# Side-chain changes in an antibody Fv against 8-oxo-dGTP diphosphatase

The target is 8-oxo-dGTP diphosphatase from Bacillota: MKQVTAAIIRQDNKVLIAQRAADDECGLLWEFPGGKLEEGETPEECITREIKEELNLDVEVIDIFTTSIYRYNSQDIKFTVFNVRLIGGNLRLNVHNQVKWVDINQLKNYNFMPADIEFVEKLVRDV

The starting Fv, with VH and VL each numbered sequentially: VH: EVQLLESGGGLVQPGGSLRLSCAASGFTLIDYTMSWVRQAPGKGLEWVSSIIGSRSYTYYADSVKGRFTISRDNSKNTLYLQMNSLRAEDTAVYYCARGQNPLFKDDPNSNVWGQGTTVTVSS VL: QAVLTQPASLSASPGASASLTCTLRSGSGIRIGLVYWYQQKPGSPPQYLLRYKSDSRKQQGSGVPSRFSGSKDASANAGILLISGLQSEDEADYYCMIIQNHVKVFGGGTKLTVL

Predicted complex (target, then binder):
Amino acid sequence: MKQVTAAIIRQDNKVLIAQRAADDECGLLWEFPGGKLEEGETPEECITREIKEELNLDVEVIDIFTTSIYRYNSQDIKFTVFNVRLIGGNLRLNVHNQVKWVDINQLKNYNFMPADIEFVEKLVRDV
Amino acid sequence: EVQLLESGGGLVQPGGSLRLSCAASGFTLIDYTMSWVRQAPGKGLEWVSSIIGSRSYTYYADSVKGRFTISRDNSKNTLYLQMNSLRAEDTAVYYCARGQNPLFKDDPNSNVWGQGTTVTVSS
Amino acid sequence: QAVLTQPASLSASPGASASLTCTLRSGSGIRIGLVYWYQQKPGSPPQYLLRYKSDSRKQQGSGVPSRFSGSKDASANAGILLISGLQSEDEADYYCMIIQNHVKVFGGGTKLTVL
């Protein structure tokens, strides 16, 4: 089963969201940053690596925000979404068009990737 | 086995309407970006329209905005292109194409094309 | 606004290599990014070959032979499809495509003749 990770990076009542690159087929839609698990990697290692690679930010995993199973091409994909703490690094947009710190109550104003919509809904509901 | 099968093409007069269908099998349409791409006789490929995601975000080439509507029926796993106010320049083979997987950018099996259906707009 | 220009035709011998260019021009001077490549044989729909942005951001289509590869010429603002070890079955039309703000832009296509 393929695994994907994503991060909820909080600062005060805001979360970090990232806009997909303009040259991507789902370009300009918003997502919580993350990526595909590599061979031999734990989900915690994956999300730490992906955030560093994509944004040049250092994060520490706090706990699991949510998990879900998404069926794709007759395969199940496990999503593990982590609550993380920003502990360092200097923001650099290596893959994304832009990032924003957004109040949770304003997340509904952004066009998210389909898979991320449920994470937005849970964030809003949990306030 | 992933397949896309277009239908609904035909001969129509200028100003007329036609609805194209694309029946998908082997995957769920809602999970992918789906596009219509056309090819006029002896010419290259021209993108027409795309539909993205579960919320059905839609995009159109300037040449068809206001005249064409892309949609899908998830219960039938079928993509549609409603074409109104047809013009001679709309004459083409219309292809249904499955785009990139939104979750995995590197999936080599993402891009699939149908056989095409021919639309001829002529008086 | 963005235009992808491809040479209309190219000829090469069996066993040789063909280098197909796809040049991006726009009023805003946009640098070429991720380029998709498709093959179309007469009477058939297009088939996906590969996409290329950089050596770390590329993908080969399923079942596409490794003799097909992508690259870029940054000075020309162009994507390149390289076909090595040409075979008669490679005779086809080849299209490049990019995506800009959900808009797909195709090049005009190159007819490759293998003589």

All structures and binding effects here come from computation, not measurement.

1. Asparagine in place of VH Gln100, with tyrosine in place of VL Lys53, makes for a worse predicted binder. In the parent sequence, the best design so far, the glutamine hydrogen-bonds to target Asp24 and the lysine forms a salt bridge with target Asp23. A shorter amide and a lost charge could weaken both links, but the variant cannot be placed reliably on the target. Neither change is kept.

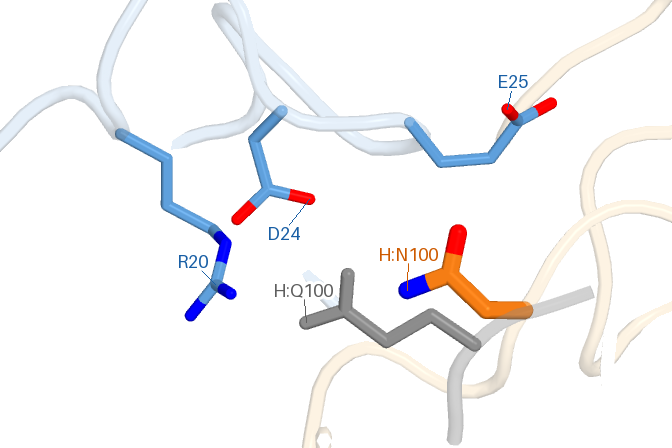
Asparagine (orange) in place of VH Gln100 (gray), with target Arg20, Asp24 and Glu25 in blue. Here and below, any dashes link polar atoms that lie close in one sampled model; the text counts only contacts that most of the models share.

2. With threonine in place of VH Ser54 and tyrosine in place of VH Gln100, binding is predicted to be about the same. Threonine rests against target Pro114 and Ile117, where serine only grazes the latter. Tyrosine, like glutamine, hydrogen-bonds to target Asp24 and Glu25, so it may simply do the same job. The parent sequence stays.

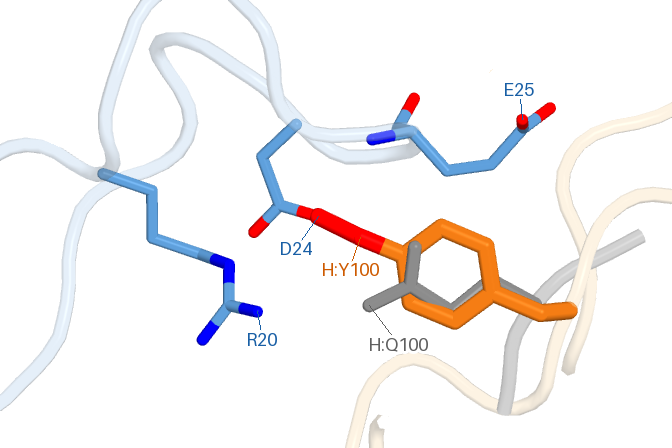
Tyrosine in place of VH Gln100, with target Arg20, Asp24 and Glu25.

3. Threonine in place of VH Tyr57 and leucine in place of VH Arg98 leave an about equally good binder in the model. Threonine turns packing against target Asn111 into a hydrogen bond, and leucine reaches target Tyr72. The binder also shifts, losing hydrogen bonds to target Tyr70 and Asp24, so gains and losses may cancel. Neither is carried forward.

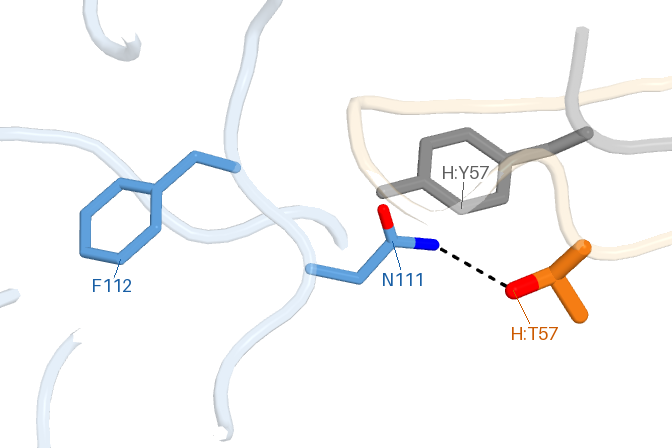
Threonine in place of VH Tyr57, with target Asn111 and Phe112.

4. With leucine in place of VL Arg57 and valine in place of VL Lys104, the computed verdict is impairment. The arginine only brushes target Val95, while the lysine forms a salt bridge with target Glu25. Valine cannot supply that charge, but without a trustworthy model of the new complex, the cause stays open. Both are dropped.

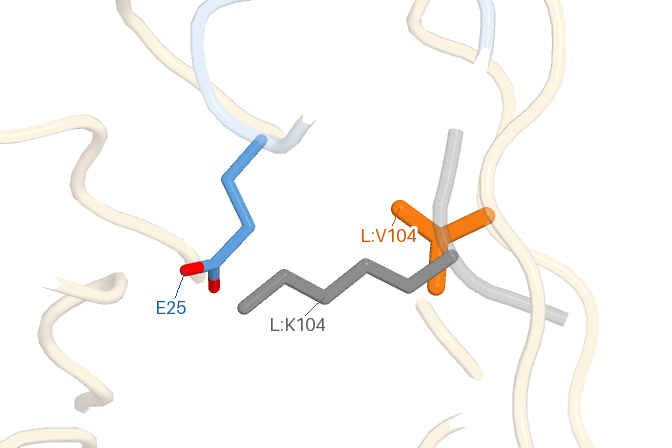
Valine in place of VL Lys104, with target Glu25.

5. Aspartate in place of VH Gly99, arginine in place of VH Ser110 and tyrosine in place of VL Gln100 are together detrimental to predicted binding. The original residues make little or no target contact, and the variant's binding position is uncertain. The glycine lies near target Glu25, so an aspartate there might be crowded or repelled. The parent sequence stands.

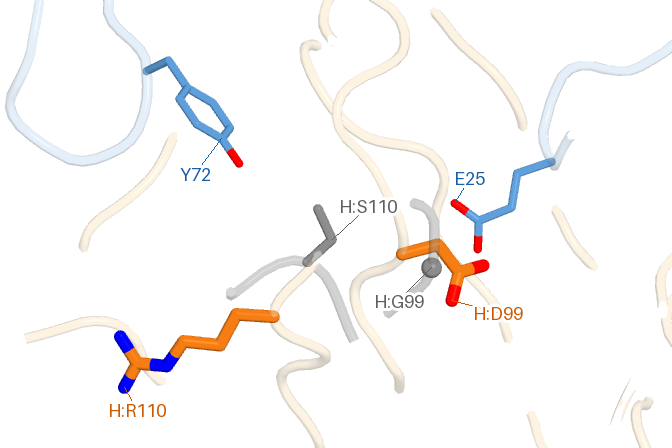
Aspartate in place of VH Gly99 and arginine in place of VH Ser110, with target Glu25 and Tyr72.

6. As a result of arginine in place of VH Ile52 and valine in place of VH Phe104, predicted affinity falls sharply. The isoleucine sits against target Cys26 and Leu29, and the phenylalanine against target Lys2, Val4, Lys36 and Ile77. No dependable complex emerges, but putting a charge into one nonpolar contact and shrinking the other plausibly spoils the packing. Both are discarded.

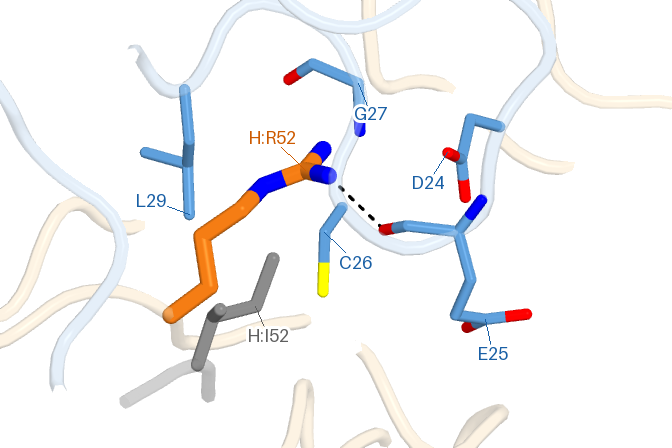
Arginine in place of VH Ile52, with target Asp24, Glu25, Cys26, Gly27 and Leu29.

7. Phenylalanine in place of VH Tyr32 and leucine in place of VH Pro102 make for a better predicted binder. Phenylalanine trades a hydrogen bond to target Tyr72 for packing against it. Leucine reaches target Cys26 and Pro114, where proline meets target Met113. Nearby hydrogen bonds also rearrange. Improved nonpolar fit is a reasonable explanation, though neither change is tested alone. Both enter the parent sequence.

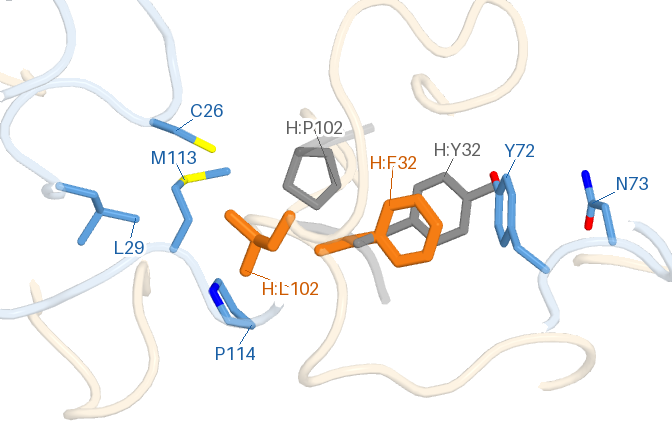
Leucine in place of VH Pro102 and phenylalanine in place of VH Tyr32, with target Cys26, Tyr72, Met113 and Pro114.

8. With leucine in place of VH Arg55 and arginine in place of VH Gln100, binding is expected to be essentially untouched. Leucine adds contact with target Pro114. The new arginine forms a salt bridge with target Asp24 but also approaches target Arg20, so repulsion may offset attraction. The binder shifts too, and VH Phe32 loses target Tyr72. Neither change is kept.

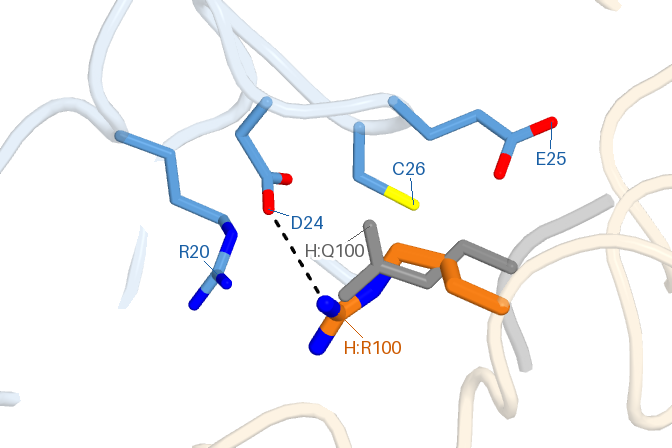
Arginine in place of VH Gln100, with target Arg20, Asp24, Glu25 and Cys26.

9. Arginine in place of VH Leu102 and serine in place of VH Asn109 leave a much weaker predicted binder. Arginine lies along target Met113, Pro114 and Ala115, giving up leucine's contact with target Cys26 and finding no salt bridge. Since VH 109 hardly meets the target, an unpaired charge on a nonpolar surface is the likelier cause. Both are rejected.

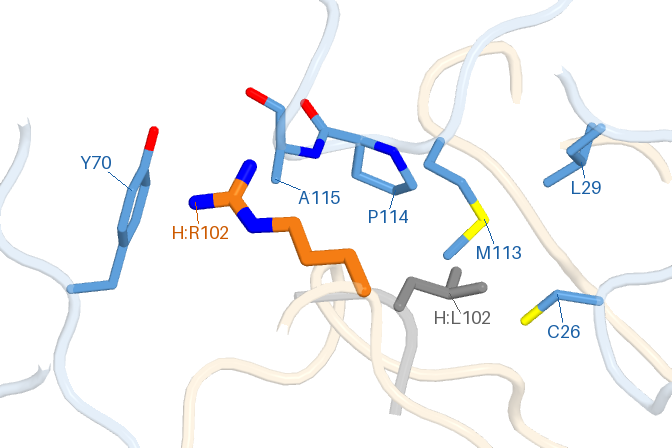
Arginine in place of VH Leu102, with target Cys26, Met113, Pro114 and Ala115.

10. With asparagine in place of VL Leu34 and histidine in place of VL Gln100, the modelled verdict is improvement. Asparagine keeps the hydrogen bond from its backbone to target Asp23 and adds side-by-side contact; a small polar group may suit this acidic neighbour better than leucine. Histidine, like glutamine, only skims target Ala22. Elsewhere, VH Tyr57 moves its hydrogen bond from target Asn111 to the backbone of target Phe112. Both changes are carried forward.

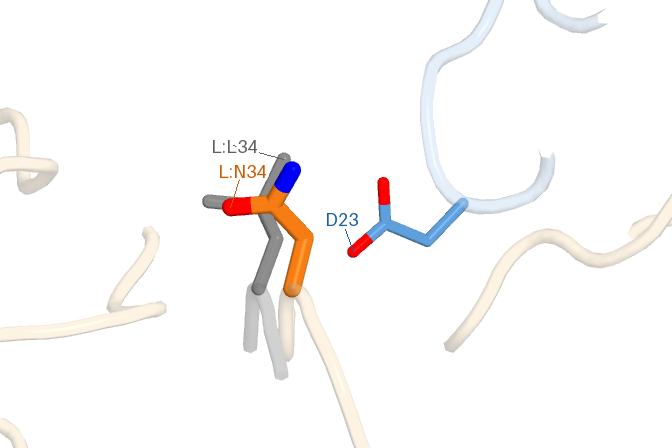
Asparagine in place of VL Leu34, with target Asp23.

11. Histidine in place of VH Thr33, valine in place of VH Tyr57 and lysine in place of VL Asn101 are predicted to be detrimental. Histidine still hydrogen-bonds to target Glu25, and lysine preserves the contacts with target Ala22 and Leu28. Valine, however, loses the tyrosine's hold on target Leu29, Asn111 and Phe112, making it the main suspect. The parent sequence stays.

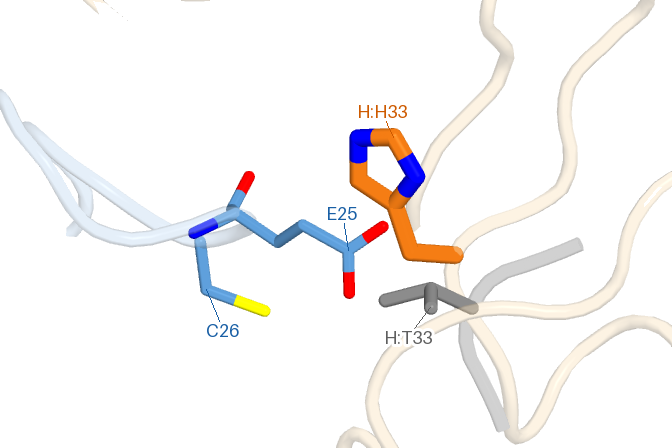
Histidine in place of VH Thr33, with target Glu25 and Cys26.

12. With isoleucine in place of VH Phe32 and tyrosine in place of VH Lys105, computed affinity decreases greatly. Isoleucine still meets target Tyr72. The lysine by now forms salt bridges with target Glu31 and Asp116 and a hydrogen bond to the backbone of target Phe32, whereas tyrosine makes no lasting contact. Losing that charged network probably explains much of the drop. Neither is kept.

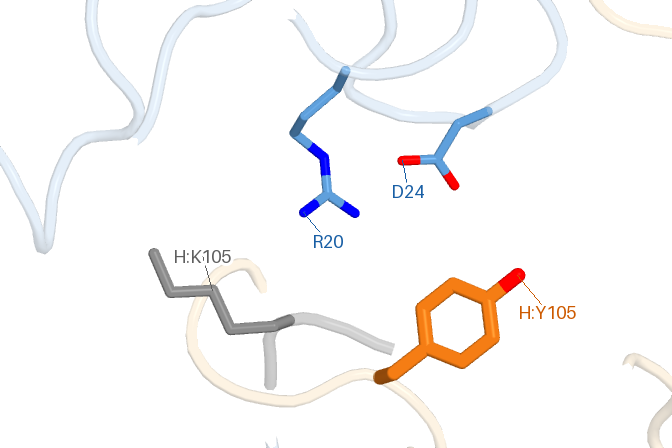
Tyrosine in place of VH Lys105, with target Arg20 and Asp24 and the old binder overlaid on the new pose.

13. Histidine in place of VH Asn101 and glutamine in place of VL His100 make for a roughly unchanged predicted binder. The new histidine lies against target Tyr72 without asparagine's hydrogen bond, while VH Gln100 gains bonds to target Arg20 and Asp24. The VL reversion remains marginal at target Ala22, hinting that VL Asn34 matters more in step 10. The parent sequence is retained.

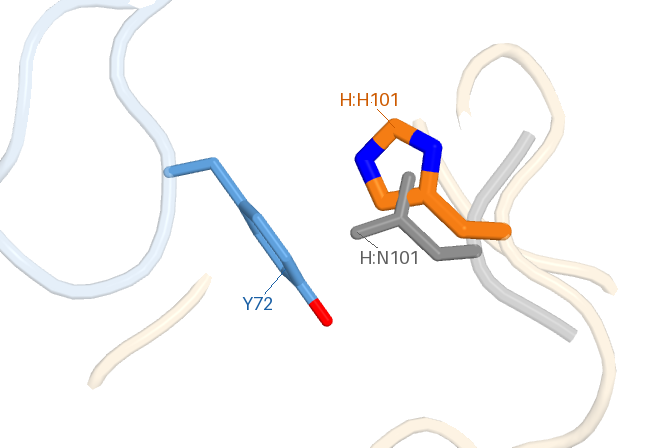
Histidine in place of VH Asn101, with target Tyr72.

14. With arginine in place of VH Ser110 and serine in place of VL Asn34, modelled binding stays about level. VH 110 has no stable target contact either way. Serine keeps the backbone hydrogen bond to target Asp23 and adds one from its side chain, but VH Lys105 loses its salt bridge to target Asp116, perhaps cancelling any gain. Neither is adopted.

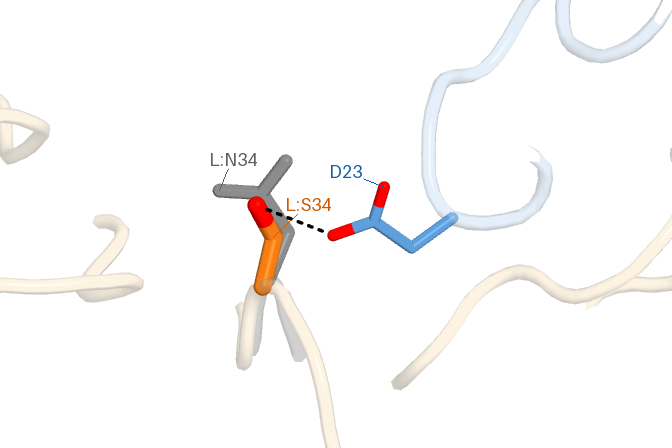
Serine in place of VL Asn34, with target Asp23.

15. Histidine in place of VH Asn101, isoleucine in place of VH Leu103 and aspartate in place of VH Asn109 leave a stronger predicted binder. Isoleucine keeps target Tyr70 and exchanges target Tyr72 and Ile77 for Phe79 and Ala115. Histidine behaves as in step 13, and aspartate makes no persistent contact. Isoleucine's different branching may fit this hydrophobic patch better, though its effect is not isolated. All three join the parent sequence.

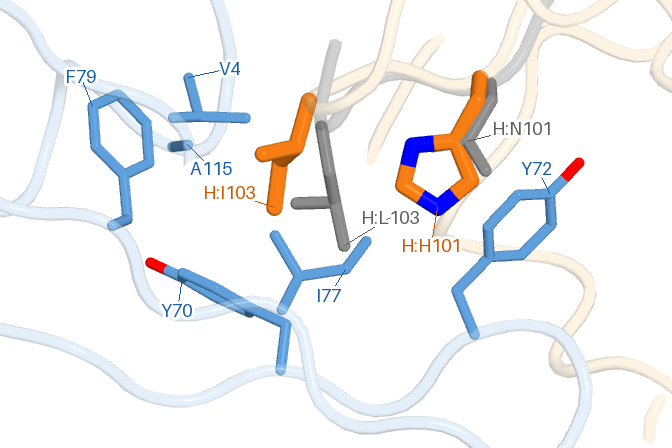
Isoleucine in place of VH Leu103 and histidine in place of VH Asn101, with target Tyr70, Tyr72, Ile77, Phe79 and Ala115.

16. With valine in place of VH Thr33 and tyrosine in place of VL Lys104, the predicted verdict is improvement. Threonine's hydrogen bond and lysine's salt bridge to target Glu25 both disappear, and the replacements only brush that residue. The contacts do not explain the gain. Both changes are kept.

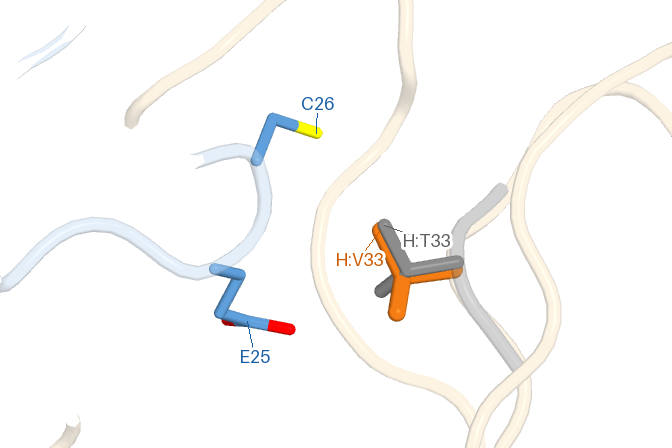
Valine in place of VH Thr33, with target Glu25 and Cys26.

17. As a result of glutamine in place of VH Tyr57 and glutamine in place of VL Tyr104, predicted affinity drops steeply. The VH glutamine retains target Asn111 but loses target Leu29 and the hydrogen bond to the target Phe112 backbone. VH Ile52 also comes away from target Cys26, Leu29 and Pro114, suggesting that the tyrosine ring supports its neighbour's packing. VL 104 loses only a faint contact with target Glu25. Both are dropped.

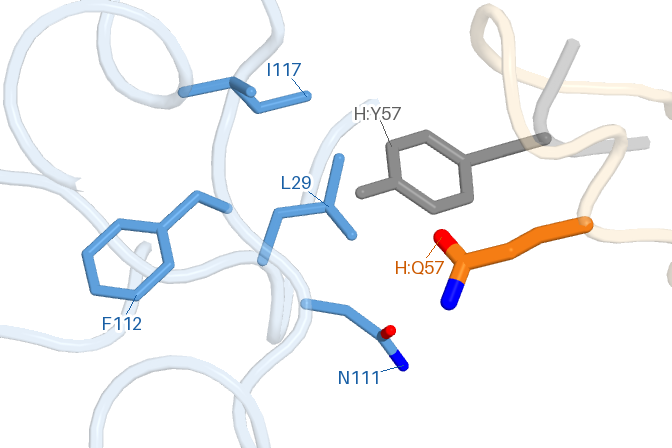
Glutamine in place of VH Tyr57, with target Leu29, Asn111, Phe112 and Ile117.

The best design combines steps 7, 10, 15 and 16 and is predicted to bind far better than the start: VH: EVQLLESGGGLVQPGGSLRLSCAASGFTLIDFVMSWVRQAPGKGLEWVSSIIGSRSYTYYADSVKGRFTISRDNSKNTLYLQMNSLRAEDTAVYYCARGQHLIFKDDPDSNVWGQGTTVTVSS VL: QAVLTQPASLSASPGASASLTCTLRSGSGIRIGNVYWYQQKPGSPPQYLLRYKSDSRKQQGSGVPSRFSGSKDASANAGILLISGLQSEDEADYYCMIIHNHVYVFGGGTKLTVL

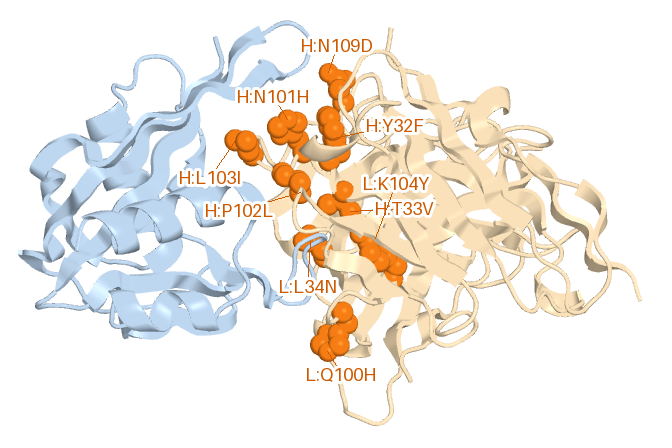
The final complex, with the target pale blue, the binder pale orange and side chains that differ from the start as orange spheres.

The predictions favor nonpolar and aromatic packing in two places. Around target Tyr70, Tyr72, Ile77 and Phe79, they favor phenylalanine at VH 32 and VH 104 and a branched aliphatic residue at VH 103, with VH His101 and Asp107 also meeting target Tyr72. Around target Cys26, Leu29 and Asn111 to Pro114, they favor VH Ile52, Leu102 and Tyr57. Threonine at VH 57 is tolerated in one shifted complex, but variants with valine or glutamine there fare worse.

Along target Asp23 to Glu25, the favored partners are mostly polar: asparagine or serine at VL 34, lysine at VL 53 and a long hydrogen-bonding side chain at VH 100. A salt bridge to target Glu25 is dispensable when VH Val33 accompanies VL Tyr104.

The predictions argue against arginine at VH 52 or VH 102, shrinking VH Phe104, and tyrosine in place of VH Lys105, although each warning rests on changes made in combination.